The target is tRNA(adenine(34)) deaminase.

Target sequence: MNKWMKIAYEEAITGMSANHGGPFGAVIIKDNKVIAAAHNQVLKSKDPTAHAEINVIRKASKILNNFDLSDCTLYTTCQPCPMCLGAIFWARIKVVYYGATKADAAKGGFDDHRFYEMMAGKNNEVSLKQIDHQENAELFQQWNKKTDAQQY

Starting binder: QSIDDYSPEDVSIALYFLLRYKYRVSGEDIDAALLFNYNNSASESLAYLRERFGVSDDDVDAMFAFLESGDLDAYIAYLRQ

All structures and binding effects here are computed rather than measured, and may be mistaken.

## Candidate 1: Y21L

For the Y21L variant, we'd expect weaker binding than the starting design's. Y21, in binder helix 1, lies against target E10 and hydrogen-bonds to it. Leucine has no hydroxyl to offer and keeps no steady target contact here. The binder also sits differently, so the loss cannot be assigned to that bond alone. The starting design stays.

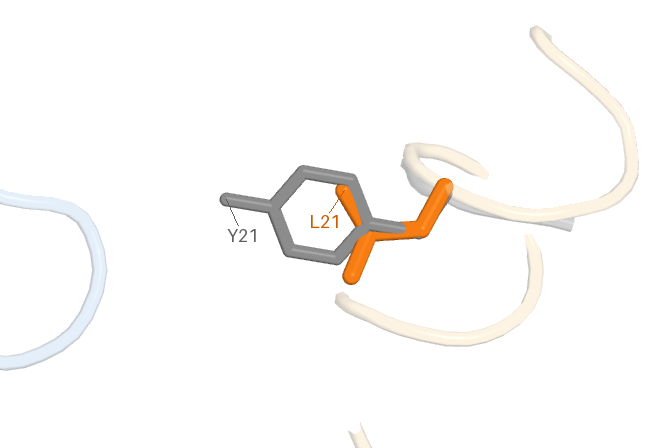
Y21L, with the old binder laid onto the new pose, the old side chain gray and the new one orange; target residues, blue in close-ups, are too distant to be drawn. The close-ups each come from a single predicted structure, whose polar contacts are dashed; a bond that most other predictions lack is treated as absent in the text.

## Candidate 2: S12Y

The predicted outcome of S12Y is a large loss of binding. S12, in binder helix 1, rests against target K33 and hydrogen-bonds to the backbone of target V34. With tyrosine, the binder cannot be placed reliably. A ring probably needs more room than is available so close to the target's strand. S12 is kept.

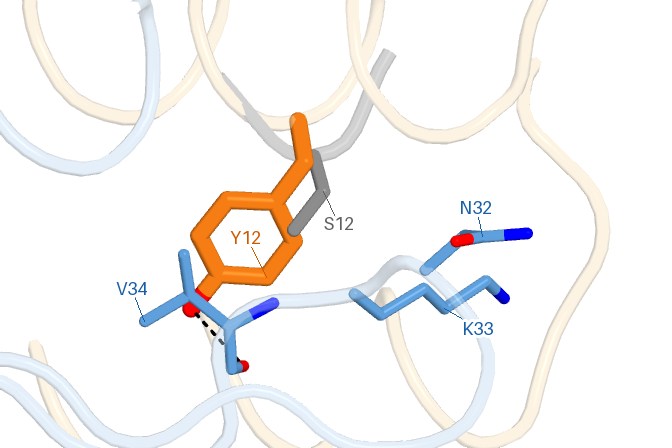
S12Y beside target N32, K33 and V34.

## Candidate 3: E9P, F17M

Modelled binding after E9P and F17M is much weaker. In binder helix 1, E9 touches target W4 and shares a backbone hydrogen bond with target N32, while F17 covers target K6, I7 and E10. The variant has no dependable bound structure. Proline lacks a backbone NH and methionine lacks a broad aromatic face, so either could be responsible. Both are dropped.

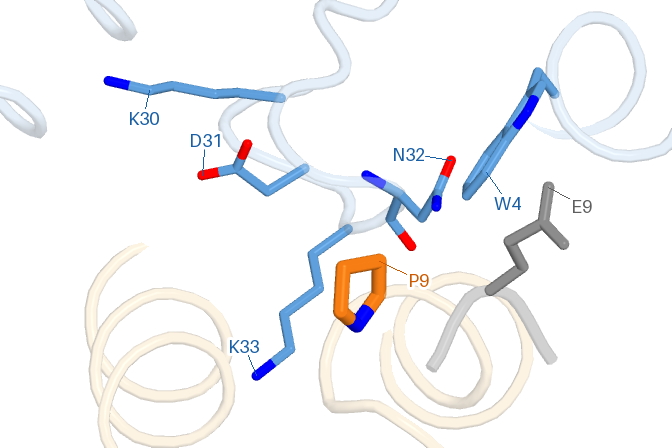
E9P, with the variant laid onto the earlier pose, near target W4, N32 and K33.

## Candidate 4: S12E, N40E

For the S12E and N40E variant, we'd expect far weaker binding than that of the best design so far. Binder S12 and the backbone of binder loop residue N40 both meet target K33, and after the substitutions the binding arrangement is uncertain. Glutamates might seem suited to a nearby lysine, but the longer side chain at position 12 may crowd the strand. Neither is kept.

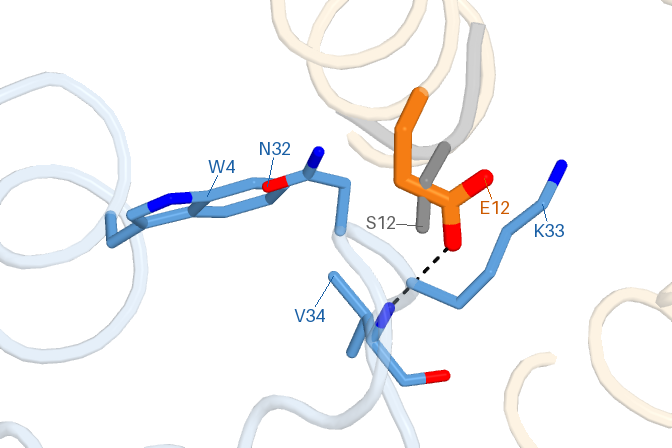
S12E among target W4, N32, K33 and V34.

## Candidate 5: L35A

The computed outcome of L35A is a large gain in binding. Position 35, in binder helix 2, touches target I63 as either leucine or alanine. Elsewhere, binder S12 settles against target V34, while binder Y16 leaves target A37 and binder Y38 loses its hydrogen bond to target K30. A methyl group may let the helix seat more comfortably while preserving the nonpolar contact. This becomes the best design so far.

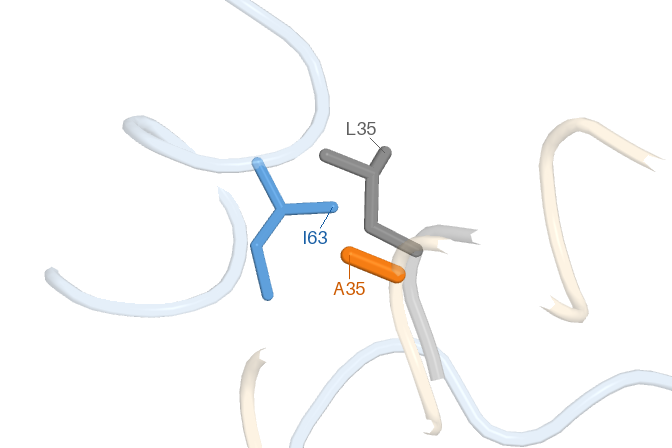
L35A next to target I63.

## Candidate 6: Y16L, N40W, L72Y

Binding after Y16L, N40W and L72Y is predicted to be much weaker. Binder Y16 lies across target I7 and E10 and hydrogen-bonds to target E11. Binder N40 meets target K33 through its backbone, and L72, in binder helix 5, touches target K6. No trustworthy complex emerges for the variant. Losing the ring and hydroxyl of Y16 is a plausible cause, but so is the added bulk elsewhere. The L35A design stays.

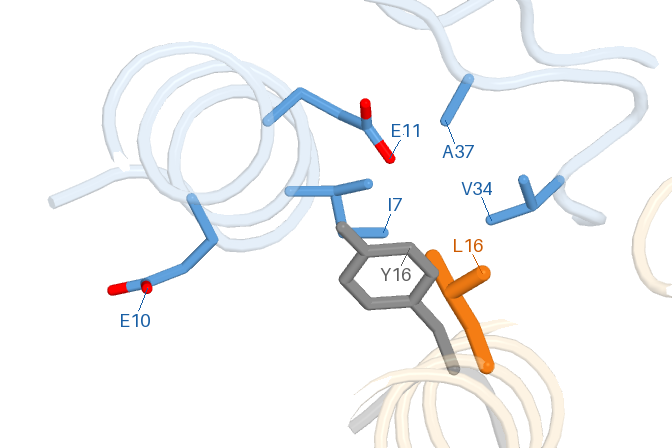
Y16L with target I7, E10, E11, V34 and A37.

## Candidate 7: E9W, L72Q

For the E9W and L72Q variant, we'd expect binding to fall far below that of the best design so far. Binder W9 retains the contact with target W4 and the backbone bond to target N32, and also reaches target K3. Binder position 72 shifts from target K6 to K3, and binder Y38 slips off target K30.

These modest changes do not explain so large a loss. Removing an acid near the target's lysines, or making position 72 polar, may contribute. Both substitutions are dropped.

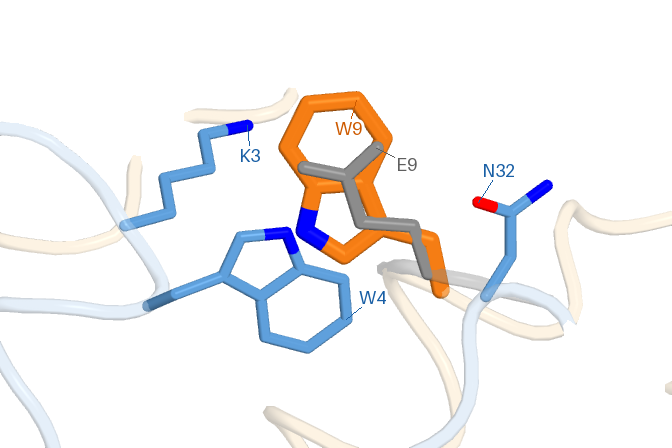
E9W beside target K3, W4 and N32.

## Candidate 8: A74D, R80E

The predicted outcome of A74D and R80E is a loss of binding. Both sit in binder helix 5. Position 74 has no lasting target contact either way, while R80 grazes target E10 and E80 does not hold that contact. Added negative charge near the target's glutamate may be unfavorable, though the contacts say little. Neither is carried forward.

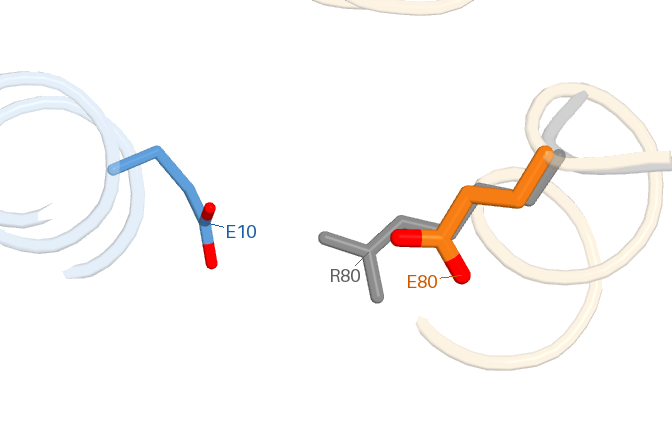
R80E and target E10.

## Candidate 9: L34T, N37E, R80N

Computed binding after L34T, N37E and R80N is weaker. In binder helix 2, position 34 trades nonpolar contact with target V34 for a hydrogen bond to the backbone of target I35, and E37 preserves the backbone bond to target K33. Binder N80 loses the faint contact with target E10.

Binder Y16 regains target A37, but binder P8, S12 and A35 stop pressing against target K33, V34 and I63, respectively. The new bond may not repay the looser fit. The L35A design stays.

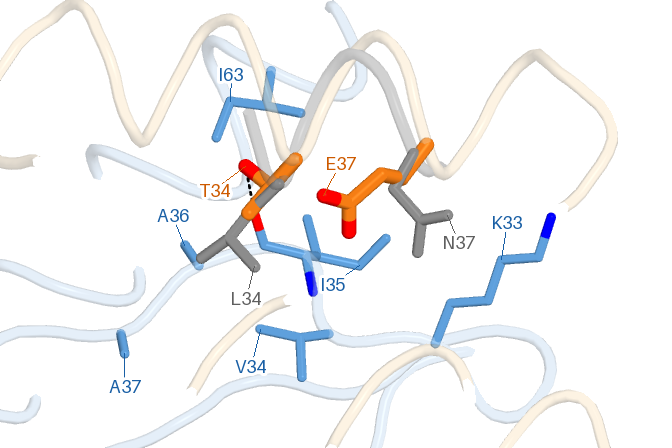
L34T and N37E along target K33 to A37, with target I63.

## Candidate 10: N39R, F64Y, L72F

For the N39R, F64Y and L72F variant, we'd expect stronger binding than that of the best design so far. N39, in binder helix 2, has no steady target contact, whereas the longer arginine hydrogen-bonds to the backbone of target I63. Position 64, in binder helix 4, remains out of contact, and binder F72 touches target K6 as leucine does.

Binder S12 gains contact with target W4 but loses its bond to target V34, while binder I13 and I76 leave target W4 and K6, respectively. The arginine's bond is a plausible source of the gain, but it is not tested alone. All three substitutions are carried forward.

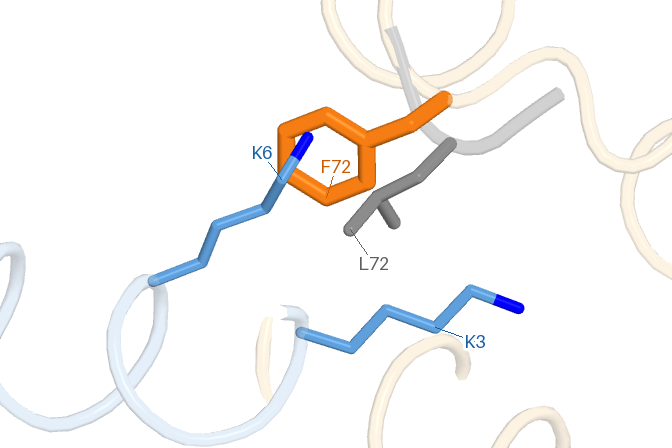
L72F near target K3 and K6.

## Candidate 11: Y16N, Y38E

The modelled outcome of Y16N and Y38E is a large loss of binding. Binder Y16 spans target I7, E10 and E11, hydrogen-bonding to the last. Binder Y38 nestles among target K30, K33, I35 and L64 and hydrogen-bonds to target D31. Without these tyrosines, the binder has no convincing placement. Smaller polar side chains probably cannot replace the buried rings, although the two effects are not separated. Both tyrosines stay.

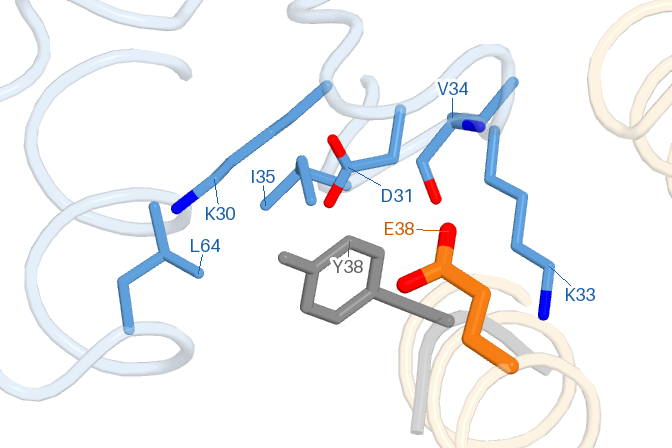
Y38E, with the variant laid onto the earlier pose, among target K30, D31, K33, I35 and L64.

## Candidate 12: Y21L, F72L

Binding after Y21L and F72L is predicted to be stronger. Binder L21 gives up the hydrogen bond to target E10 but still leans on that residue, and the restored binder L72 touches target K3 as well as K6. Binder S12 moves from target W4 back to K33 and recovers its bond to the target V34 backbone, while binder I13 regains target W4.

Y21L alone is unfavorable in the starting design, so either its effect depends on the surrounding sequence or the return to L72 outweighs its cost. With both substitutions, this becomes the best design so far.

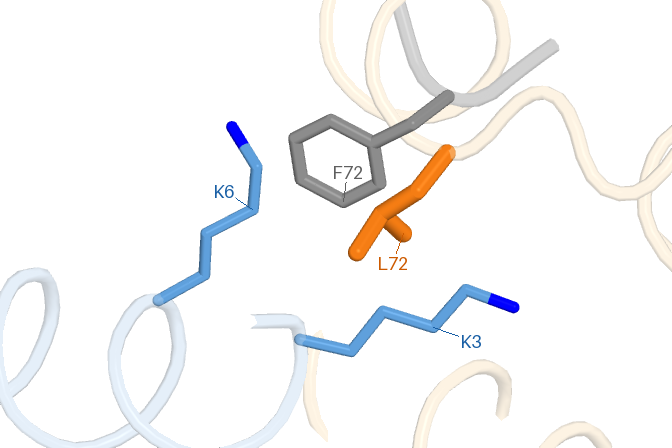
F72L near target K3 and K6.

## Candidate 13: S12W, N37E, N40D

For the S12W, N37E and N40D variant, we'd expect much weaker binding than that of the best design so far. Binder S12 fits against target K33 and V34, and binder N37 and N40 bond to target K33 through their backbones. The variant's position on the target is unresolved. Crowding by tryptophan would agree with the S12Y result, though the new acids may also matter. None is kept.

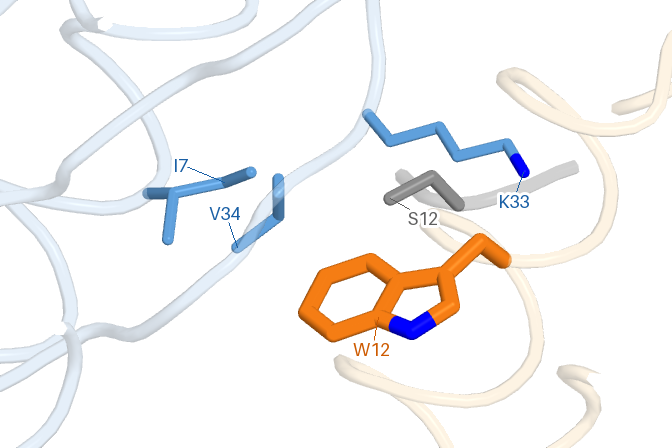
S12W with target I7, K33 and V34.

## Candidate 14: L72I

The computed outcome of L72I is no real change in binding. Either side chain at binder position 72 lies against target K3 and K6. The lysines' hydrocarbon stems appear to accept both branching patterns in a nonpolar residue of this size. L72 stays.

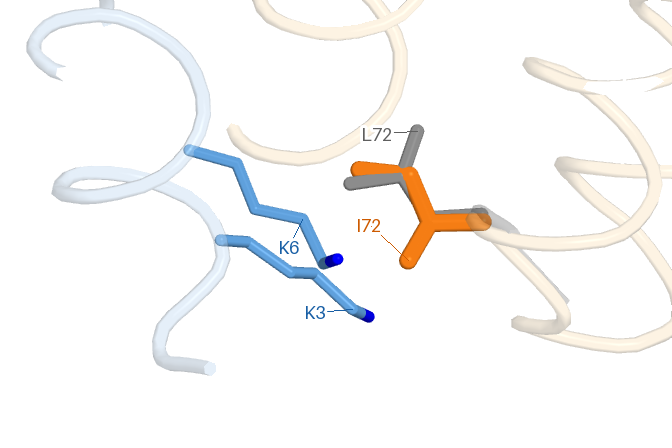
L72I beside target K3 and K6.

## Candidate 15: P8W, S12E, L34A

Predicted binding after P8W, S12E and L34A is far weaker. Position 8, in binder helix 1, moves from target K33 to N32. Binder E12 still bonds to the target V34 backbone but lies against target W4 and K33. Binder L34 covers target V34 and A36, whereas alanine only skims target V34, I35 and I63.

Despite some new contacts elsewhere, binder E9 loses its backbone bond to target N32, and binder Y16 no longer rests on target E10 and E11. More bulk on one helix and less on the other may tilt the binder. All three are dropped.

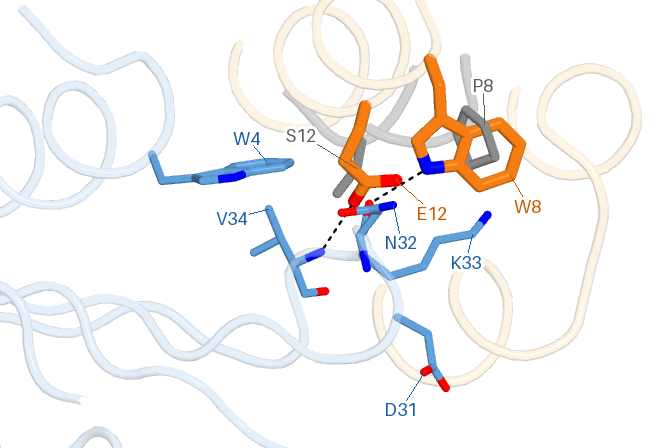
S12E and P8W with target W4 and D31 to V34.

## Candidate 16: L21H, Y38W

For the L21H and Y38W variant, we'd expect weaker binding than that of the best design so far. Binder H21 keeps the contact with target E10 and adds a hydrogen bond to it. Binder W38 has the same neighbors as tyrosine but loses the bond to target D31. Binder R20 also gains contact with target E10, and binder Y16 leaves target A37. The missing hydroxyl may be the cost, though histidine could share the responsibility. Neither is kept.

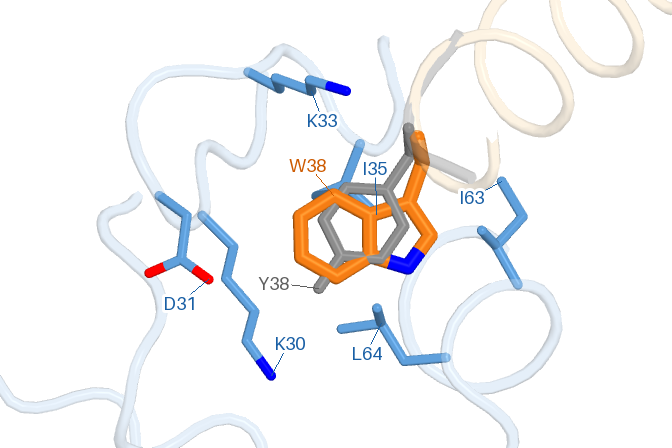
Y38W among target K30, D31, K33, I35 and L64.

## Candidate 17: I13V, F17G

The predicted outcome of I13V and F17G is a loss of binding. Binder V13 still touches target K3 and W4, but glycine at binder position 17 gives up the ring's contacts with target K6, I7 and E10. Nearby contacts shift too, with binder Y16 and L34 leaving target A37 and A36. Glycine is the likelier cause, since it removes nonpolar surface and tends to destabilize helices, but it is not isolated. Both are dropped.

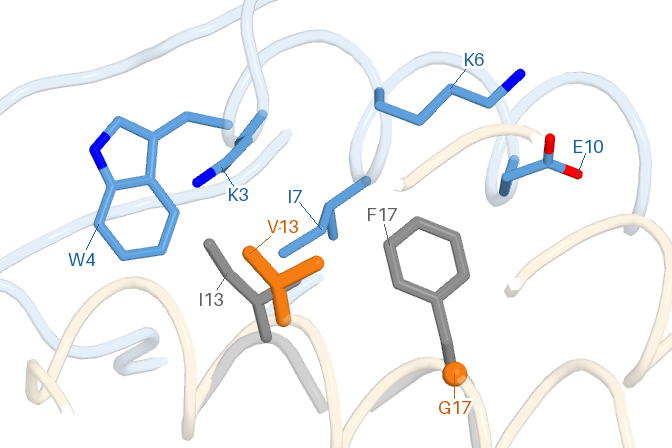
I13V and F17G with target K3, W4, K6, I7 and E10.

## The overall best design

Candidate 12 ranks highest, with far stronger predicted binding than the start and a confidently modelled interface. It carries Y21L, L35A, N39R and F64Y.

Final binder: QSIDDYSPEDVSIALYFLLRLKYRVSGEDIDAALAFNYRNSASESLAYLRERFGVSDDDVDAMYAFLESGDLDAYIAYLRQ

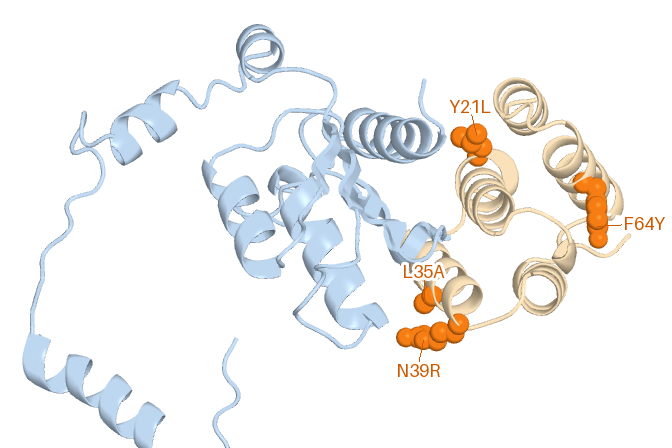
The whole final complex, with the target pale blue, the binder pale orange and the side chains that differ from the start as orange spheres.

## What this target wants

Along the target helix from K3 to T14, the predictions favor a nonpolar and aromatic binder face edged with complementary charges. Binder I13, Y16 and F17 cover target W4, I7 and the stems of nearby charged residues, with Y16 bonding to target E11. Binder D10, R20, D73 and R80 form salt bridges with target K3, E11, K6 and E10, respectively. Leucine and isoleucine serve about equally at binder position 72, while the evidence at position 21 is mixed.

Along the target strand from K33 to A37 and its surroundings, the predictions favor a close fit. On the binder, that means a small serine at 12 bonding to the target's backbone, leucine at 34, and alanine rather than leucine at 35. Binder Y38 supplies both a ring and a bond to target D31, and binder R39 reaches the backbone of target I63. Backbone bonds from binder positions 9, 37 and 40 hold target N32 and K33.

The clearest thing to avoid is bulk at binder positions 12 and 35, each tested alone. The predictions also disfavor variants that remove the rings at binder positions 16, 17 or 38, shrink L34, or add acids at 74 and 80, although that evidence comes from combined substitutions.